# Substitutions in a minibinder against an ArnR1-like protein

The target is an ArnR1-like winged helix-turn-helix domain-containing protein from unclassified Nitrososphaerota.

Target sequence: MHSRDSQEIIAEILRGSLSSVNLTRIIYKVCLTYAQTKKYLQLLQKNDLIKYDNRIKLYVTTDKGKKYLQIYDEIAQSLSRRQLENIKEMSYTPENKR

Starting binder, 83 residues: MKKLIKELIEILKKSGGEFAVLAEKAKELYEIMFGGDDDDDDDDDDDDDDAAVIIISFFLLIAKNMDGHAKKKIKRKIKKALS

Predicted complex (target, then binder):
Amino acid sequence: MHSRDSQEIIAEILRGSLSSVNLTRIIYKVCLTYAQTKKYLQLLQKNDLIKYDNRIKLYVTTDKGKKYLQIYDEIAQSLSRRQLENIKEMSYTPENKR
Amino acid sequence: MKKLIKELIEILKKSGGEFAVLAEKAKELYEIMFGGDDDDDDDDDDDDDDAAVIIISFFLLIAKNMDGHAKKKIKRKIKKALS
Repeated sequence: MHSRDSQEIIAEILRGSLSSVNLTRIIYKVCLTYAQTKKYLQLLQKNDLIKYDNRIKLYVTTDKGKKYLQIYDEIAQSLSRRQLENIKEMSYTPENKR
Repeated sequence: MKKLIKELIEILKKSGGEFAVLAEKAKELYEIMFGGDDDDDDDDDDDDDDAAVIIISFFLLIAKNMDGHAKKKIKRKIKKALS
């Protein structure tokens, strides 16, 4: 059992909102409650990572949010590569007893 | 909070290797979240706590993948700042 980090949830919201989407679509994408999803969206709006057009009730990731998402993906990819290297080293060491 | 983030960037930079690259990415995030509109001297800002928390969460993510004294120092500084 695992839970997603806040950074992963934020990235999923920003990625899913690259094209204009409504709130229901975002809730479906991130699999959170209505209240939890609204909290993340308010945080992202306050920081100008996402925009909300209240005339048409759609969210869209801003240019700032796209840059954030790109940096998140680069960090996550680098860390995943490092974890894989650590796993390989551990497997090699414990198995070969002397 | 901005001061903490700058300190954390420096710790990561001094760790070298891929963590120095990650420090540069963290600096880009800082500039995205706090810079770009005004280059003012206003660095007292309780209003930016939400932005700082977002960036600090990246340092926690990075620290999970570190070892040694730098990991411990980063975690200690964040814990102290959030207490």

The target's site is mostly helical. It combines nonpolar and aromatic side chains (L43, L49, Y68, I71, Y72, I75, L79) with polar and charged ones (Q7, K46, N47, K67, E74, R82), and the binder meets it with helices 2 and 3. All structures and binding outcomes here are computed predictions, with nothing measured experimentally.

Each variant is compared with the parent sequence, the best design up to that point.

## Variant 1: F19Y/K25N/M33N

On binder helix 2, F19 rests against target R82, K25 forms a salt bridge with target E74, and M33 touches target N47 and L49. With these substitutions, the complex is predicted to be far less stable. No reliable binding arrangement emerges, so the loss of lysine's charge is only one possible cause.

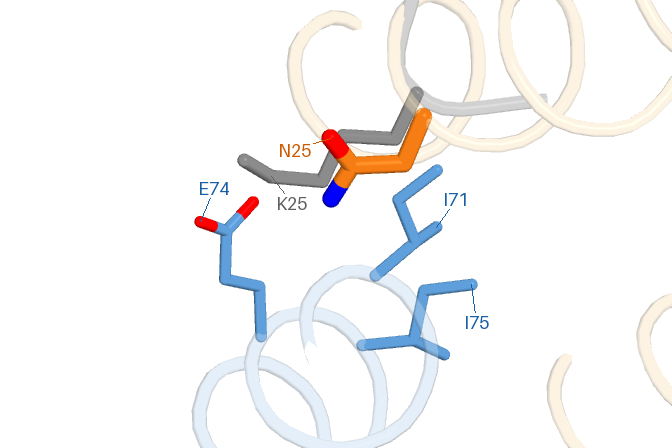
K25N beside target I71, E74 and I75, with the old side chain gray, the new one orange and target residues blue. Throughout, dashed lines are the polar contacts of just the one model drawn; some don't hold up in repeat predictions, and the text doesn't count them.

## Variant 2: L29F/S57T/L61R

Binder L29 touches target Y68 and I71, while on helix 3, S57 meets target Q7 and L61 meets target L79. Predicted engagement of the target wanes.

F29 adds target Y72 and I75, and T57 keeps its partner. R61 leaves target L79 to pair with target D5 and E8, and binder K64 loses its bridge to that same D5. The new salt bridges may not repay the lost nonpolar packing.

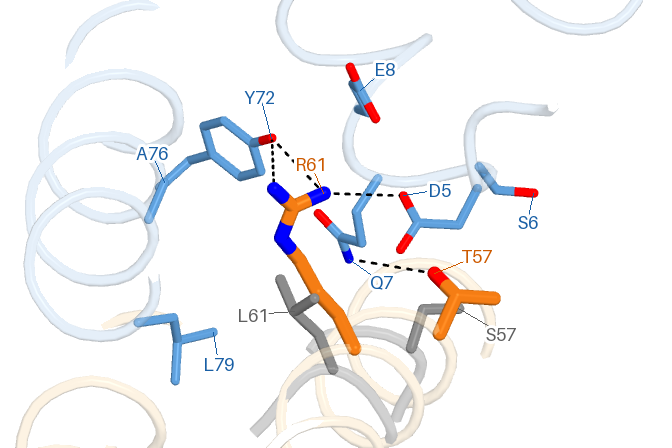
L61R and S57T with target D5, Q7, E8, Y72 and L79.

## Variant 3: K25P/L29F/F58Y

Binder K25 pairs with target E74, L29 meets target Y68 and I71, and F58 nestles among target Q7, Y68, Y72 and I75. When modeled, the combination appears to impair binding severely. The binder cannot be placed with confidence. Proline may disrupt helix 2, although either aromatic substitution could contribute.

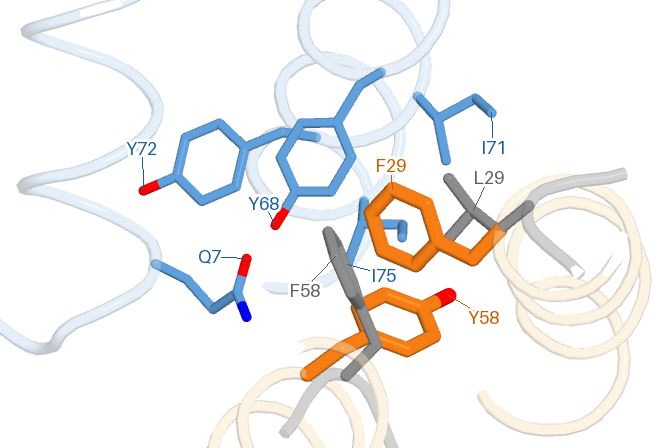
L29F and F58Y with target Q7, Y68, I71, Y72 and I75.

## Variant 4: M33F/N65H/K79R

Binder M33 touches target N47 and L49, N65 contacts target L79, R82 and Q83, and K79 on helix 4 has no lasting partner. Assuming the binder acquires all three substitutions, the complex is expected to be more stable, and this becomes the parent sequence.

F33 keeps methionine's partners and adds target Y68. H65 retains target L79 and the backbone hydrogen bond with target R82 but loses target Q83, while R79 stays unengaged. Binder I32 and I54 also gain target Y68 and I10, respectively. Fuller packing plausibly helps, but no substitution is tested alone.

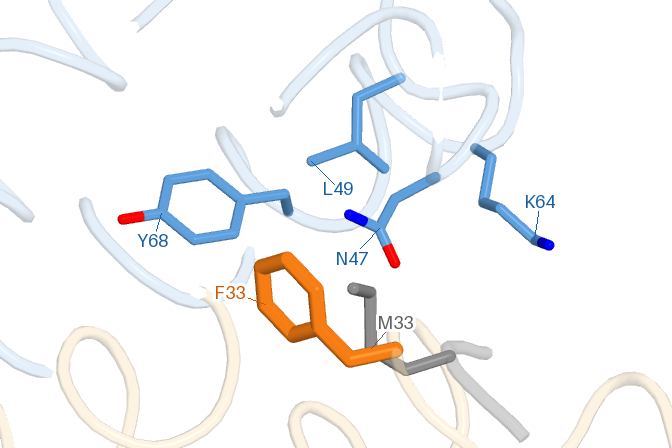
M33F with target N47, L49, K64 and Y68.

## Variant 5: E18P/A51N/S57A

Binder E18 grazes target S78 and R82, A51 skims target N47, and S57 now only brushes target Q7. Computed engagement persists essentially unchanged, so the parent sequence stays. N51 gains a hydrogen bond to target N47, which may do little more than replace bonds to water.

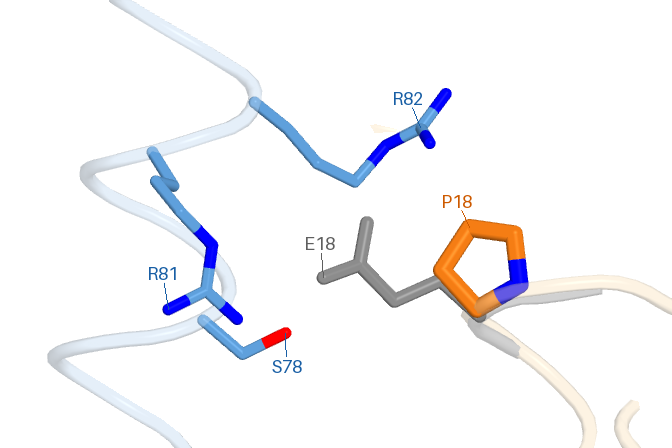
E18P with target S78, R81 and R82.

## Variant 6: L61M

Binder L61, on helix 3, leans on target L79. Modeling methionine here appears to enhance binding, and the substitution is carried forward.

M61 reaches target Q7 and I75 as well as L79. Nearby, binder S57 gains a backbone hydrogen bond with target Q7, and binder I62 settles against target I75. A flexible, unbranched side chain probably fits this largely nonpolar surface better than branched leucine or charged arginine.

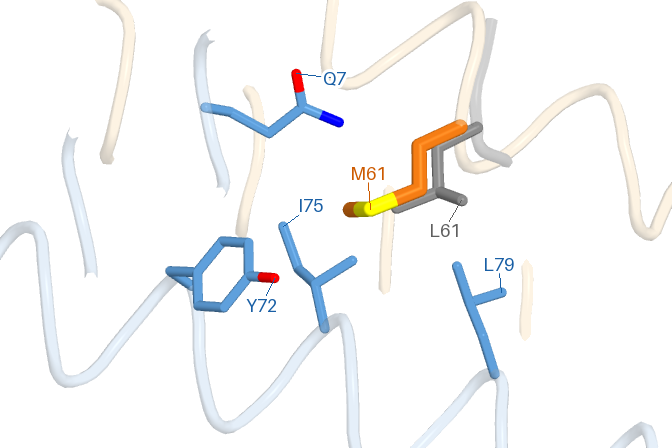
L61M with target Q7, Y72, I75 and L79.

## Variant 7: D46E/V53L/I54V

On binder helix 3, D46 and V53 make no consistent contact, while I54 touches target I10, L43 and Y68. With these substitutions the complex is predicted to be more stable, and all three enter the parent sequence.

V54 keeps target I10 and Y68 but gives up L43, and binder I32 stops packing against target K64. Binder E46 and L53 gain no partners. The contacts do not explain the improvement.

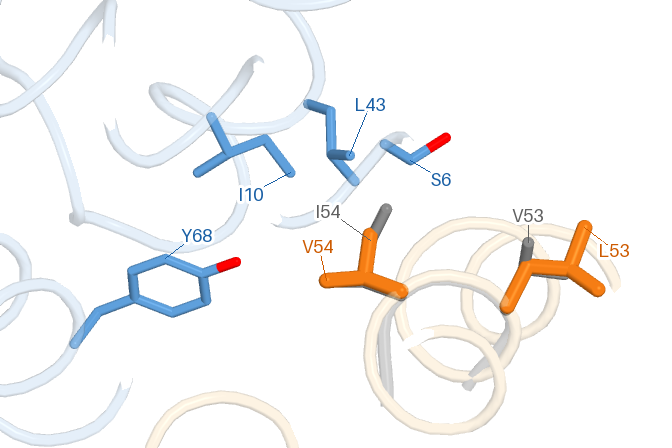
I54V and V53L with target S6, I10, L43 and Y68.

## Variant 8: K75F

Binder K75, on helix 4, has no regular contact with the target. Predicted engagement holds about level, and the substitution is not kept. F75 finds no partner either, which probably explains the tolerance.

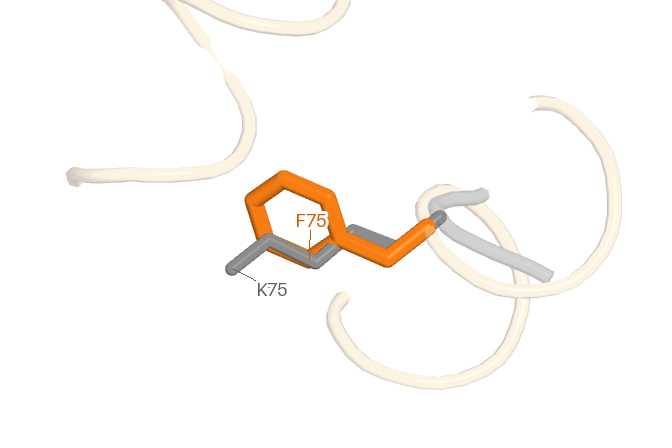
K75F, with no target residue near enough to draw.

## Variant 9: I5V/V21K/I62V

Binder I5 (helix 1) and V21 (helix 2) lie outside the interface, whereas I62 touches target I75. The modeled trio appears to impair binding. The shorter V62 only brushes target I75 and L79, suggesting looser packing, though the other substitutions might disturb the binder's own fold.

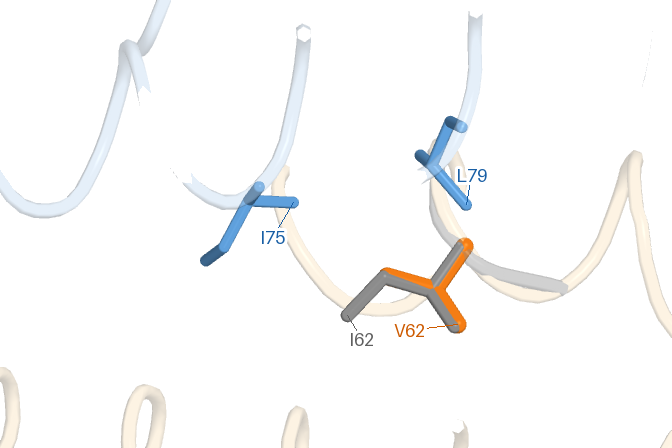
I62V with target I75 and L79.

## Variant 10: I32W/F58L/H65F

Binder I32 lies against target K67 and Y68, F58 against target Q7, Y68, Y72 and I75, and H65 against target L79 and R82. Given all three substitutions, the complex is expected to be far less stable.

W32 moves off target Y68 toward D63 and K64, L58 loses target I75, and F65 loses the hydrogen bond with target R82. A salt bridge from binder D47 to target K46 also disappears. Any of these losses could matter.

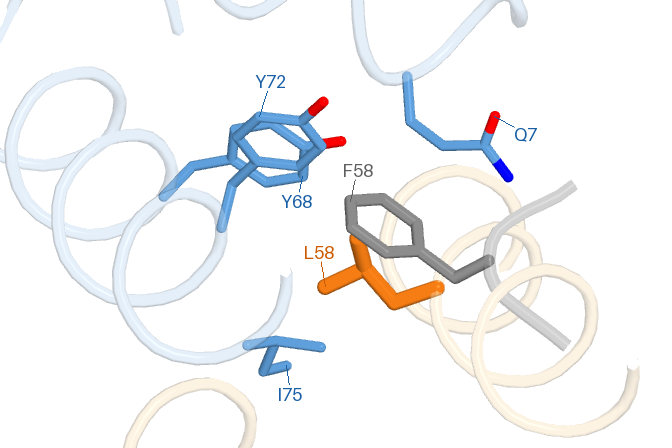
F58L with target Q7, Y68, Y72 and I75.

## Variant 11: I32A

Only binder I32, the helix 2 partner of target K67 and Y68, changes here. Predicted engagement falls sharply.

A32 makes a backbone hydrogen bond with target K64 but loses both packing partners, and binder D47 parts from target K46. Gains elsewhere, including a bridge from binder K64 to target D5, do not compensate. Isoleucine's shape seems important, and a methyl group probably cannot fill its space.

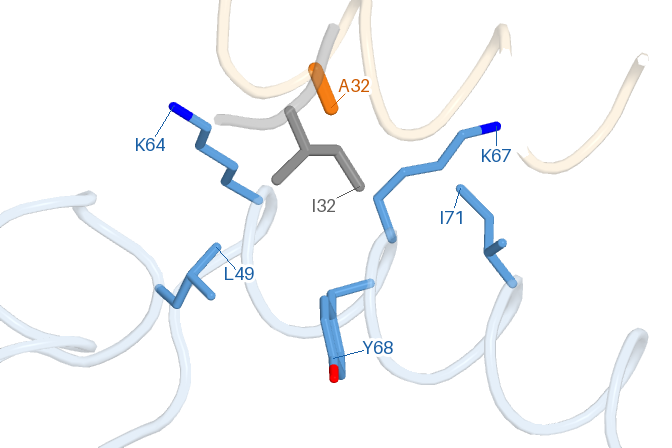
I32A with target L49, K64, K67, Y68 and I71.

## Variant 12: I5V/L8Q/D50L

Binder I5 and L8, on helix 1, lack steady target partners, and D50 on helix 3 grazes target L43. In the model, these substitutions appear to weaken binding. L50 now packs against target L43 and binder I32 gains contacts, but binder V54 loses target Y68. A polar glutamine at position 8 might also unsettle the binder's core.

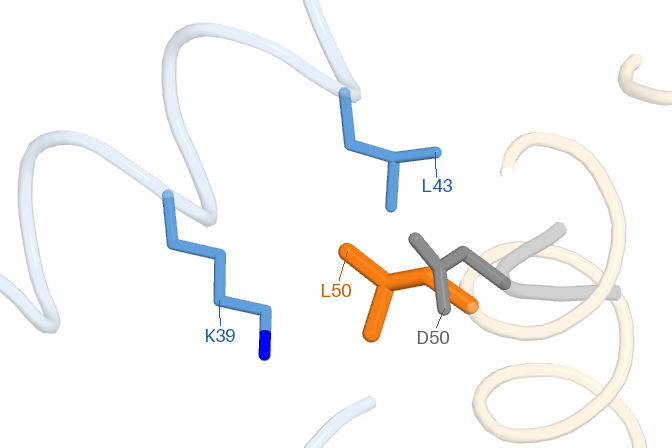
D50L with target K39 and L43.

## Variant 13: I55L

Binder I55 sits on helix 3 without persistently touching the target. With leucine there, the complex is predicted to be about as stable as before, and the parent sequence stays. L55 remains unengaged. Binder V54 again loses target Y68, so that loss alone probably does not explain variant 12.

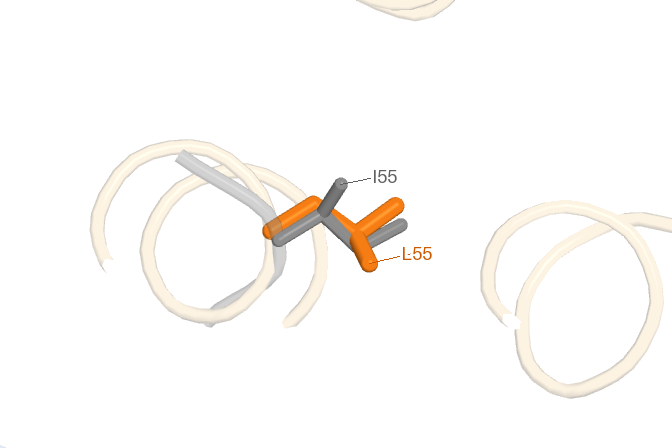
I55L, with no target residue close enough to show.

## Variant 14: K25E/I32Q/D50E

Binder K25 pairs with target E74, I32 meets target K67 and Y68, and D50 skims target L43. Computed engagement wanes greatly.

E25 puts a negative charge beside target E74, Q32 loses target Y68, and E50 remains peripheral. Charge repulsion and poorer packing are both likely contributors.

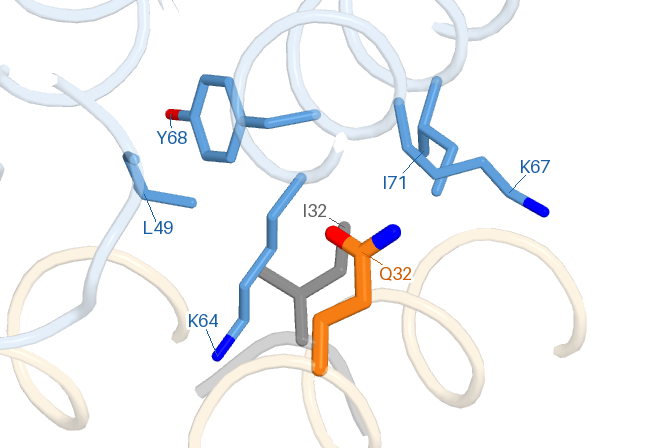
I32Q with target K64, K67 and Y68.

## Variant 15: E18R/I32V/F33I

Binder E18 grazes target S78 and R82, I32 contacts target K67 and Y68, and F33 spans target N47, L49 and Y68. Modeled together, the substitutions appear to impair binding heavily.

R18 hydrogen-bonds to the backbone of target S78 but crowds the like-charged target R82, which binder F19 no longer packs against. V32 retains only target K67, and I33 only target Y68. The smaller side chains may leave this patch underfilled.

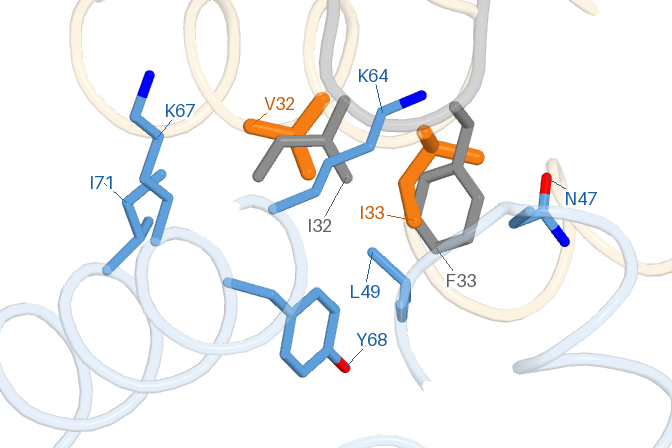
I32V and F33I with target N47, L49, K67 and Y68.

## Variant 16: K25N/E28V/I32W

Binder K25 and E28 form salt bridges with target E74 and K67, respectively, and I32 rests on target K67 and Y68. Once the binder acquires these substitutions, the complex is predicted to be far less stable.

N25 and V28 touch target I71, but both bridges vanish, and W32 again misses target Y68. Extra bulk seems no replacement for fit and matched charges.

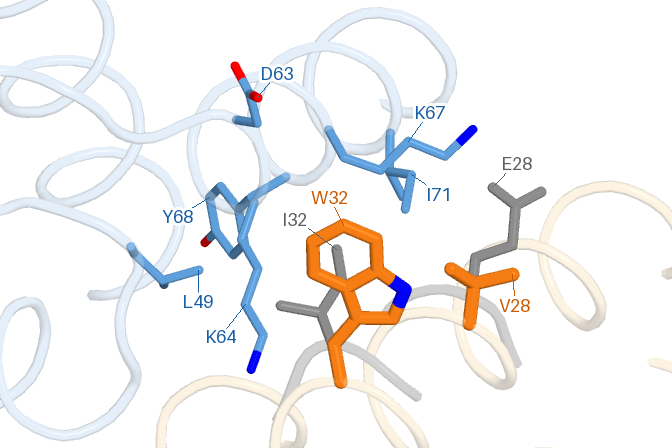
I32W and E28V with target K64, K67, Y68 and I71.

## The resulting design

Variant 7 is the best overall, carrying M33F/D46E/V53L/I54V/L61M/N65H/K79R. It is predicted to bind far better than the starting binder, with a confidently modeled interface.

Final sequence: MKKLIKELIEILKKSGGEFAVLAEKAKELYEIFFGGDDDDDDDDDEDDDDAALVIISFFLMIAKHMDGHAKKKIKRKIRKALS

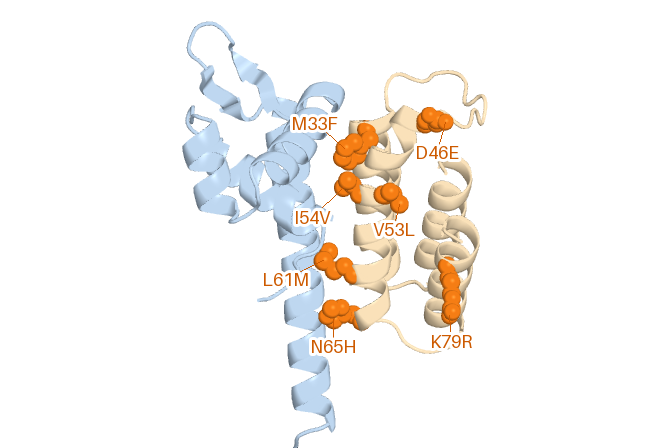
The final complex, with the target pale blue, the binder pale orange and side chains that differ from the start as orange spheres.

## What this target wants

The predictions favor close nonpolar packing along target Y68, I71, I75 and L79, supplied by binder L22, L29, I32, F33, V54, F58, M61 and I62. The clearest evidence comes from single substitutions: isoleucine far outperforms alanine at binder position 32, and methionine outperforms leucine at 61. Support for phenylalanine at 33 and 58, and isoleucine at 62, comes from combined changes.

Around this center, the favored design pairs binder K25, E28 and D47 with target E74, K67 and K46, respectively, while binder F19 and H65 meet target R82.

The predictions argue against replacing binder I32, since every replacement tried loses its contact with target Y68 and belongs to a far worse variant. More tentatively, they disfavor like charges beside target E74 or R82, proline at binder position 25 and arginine at 61.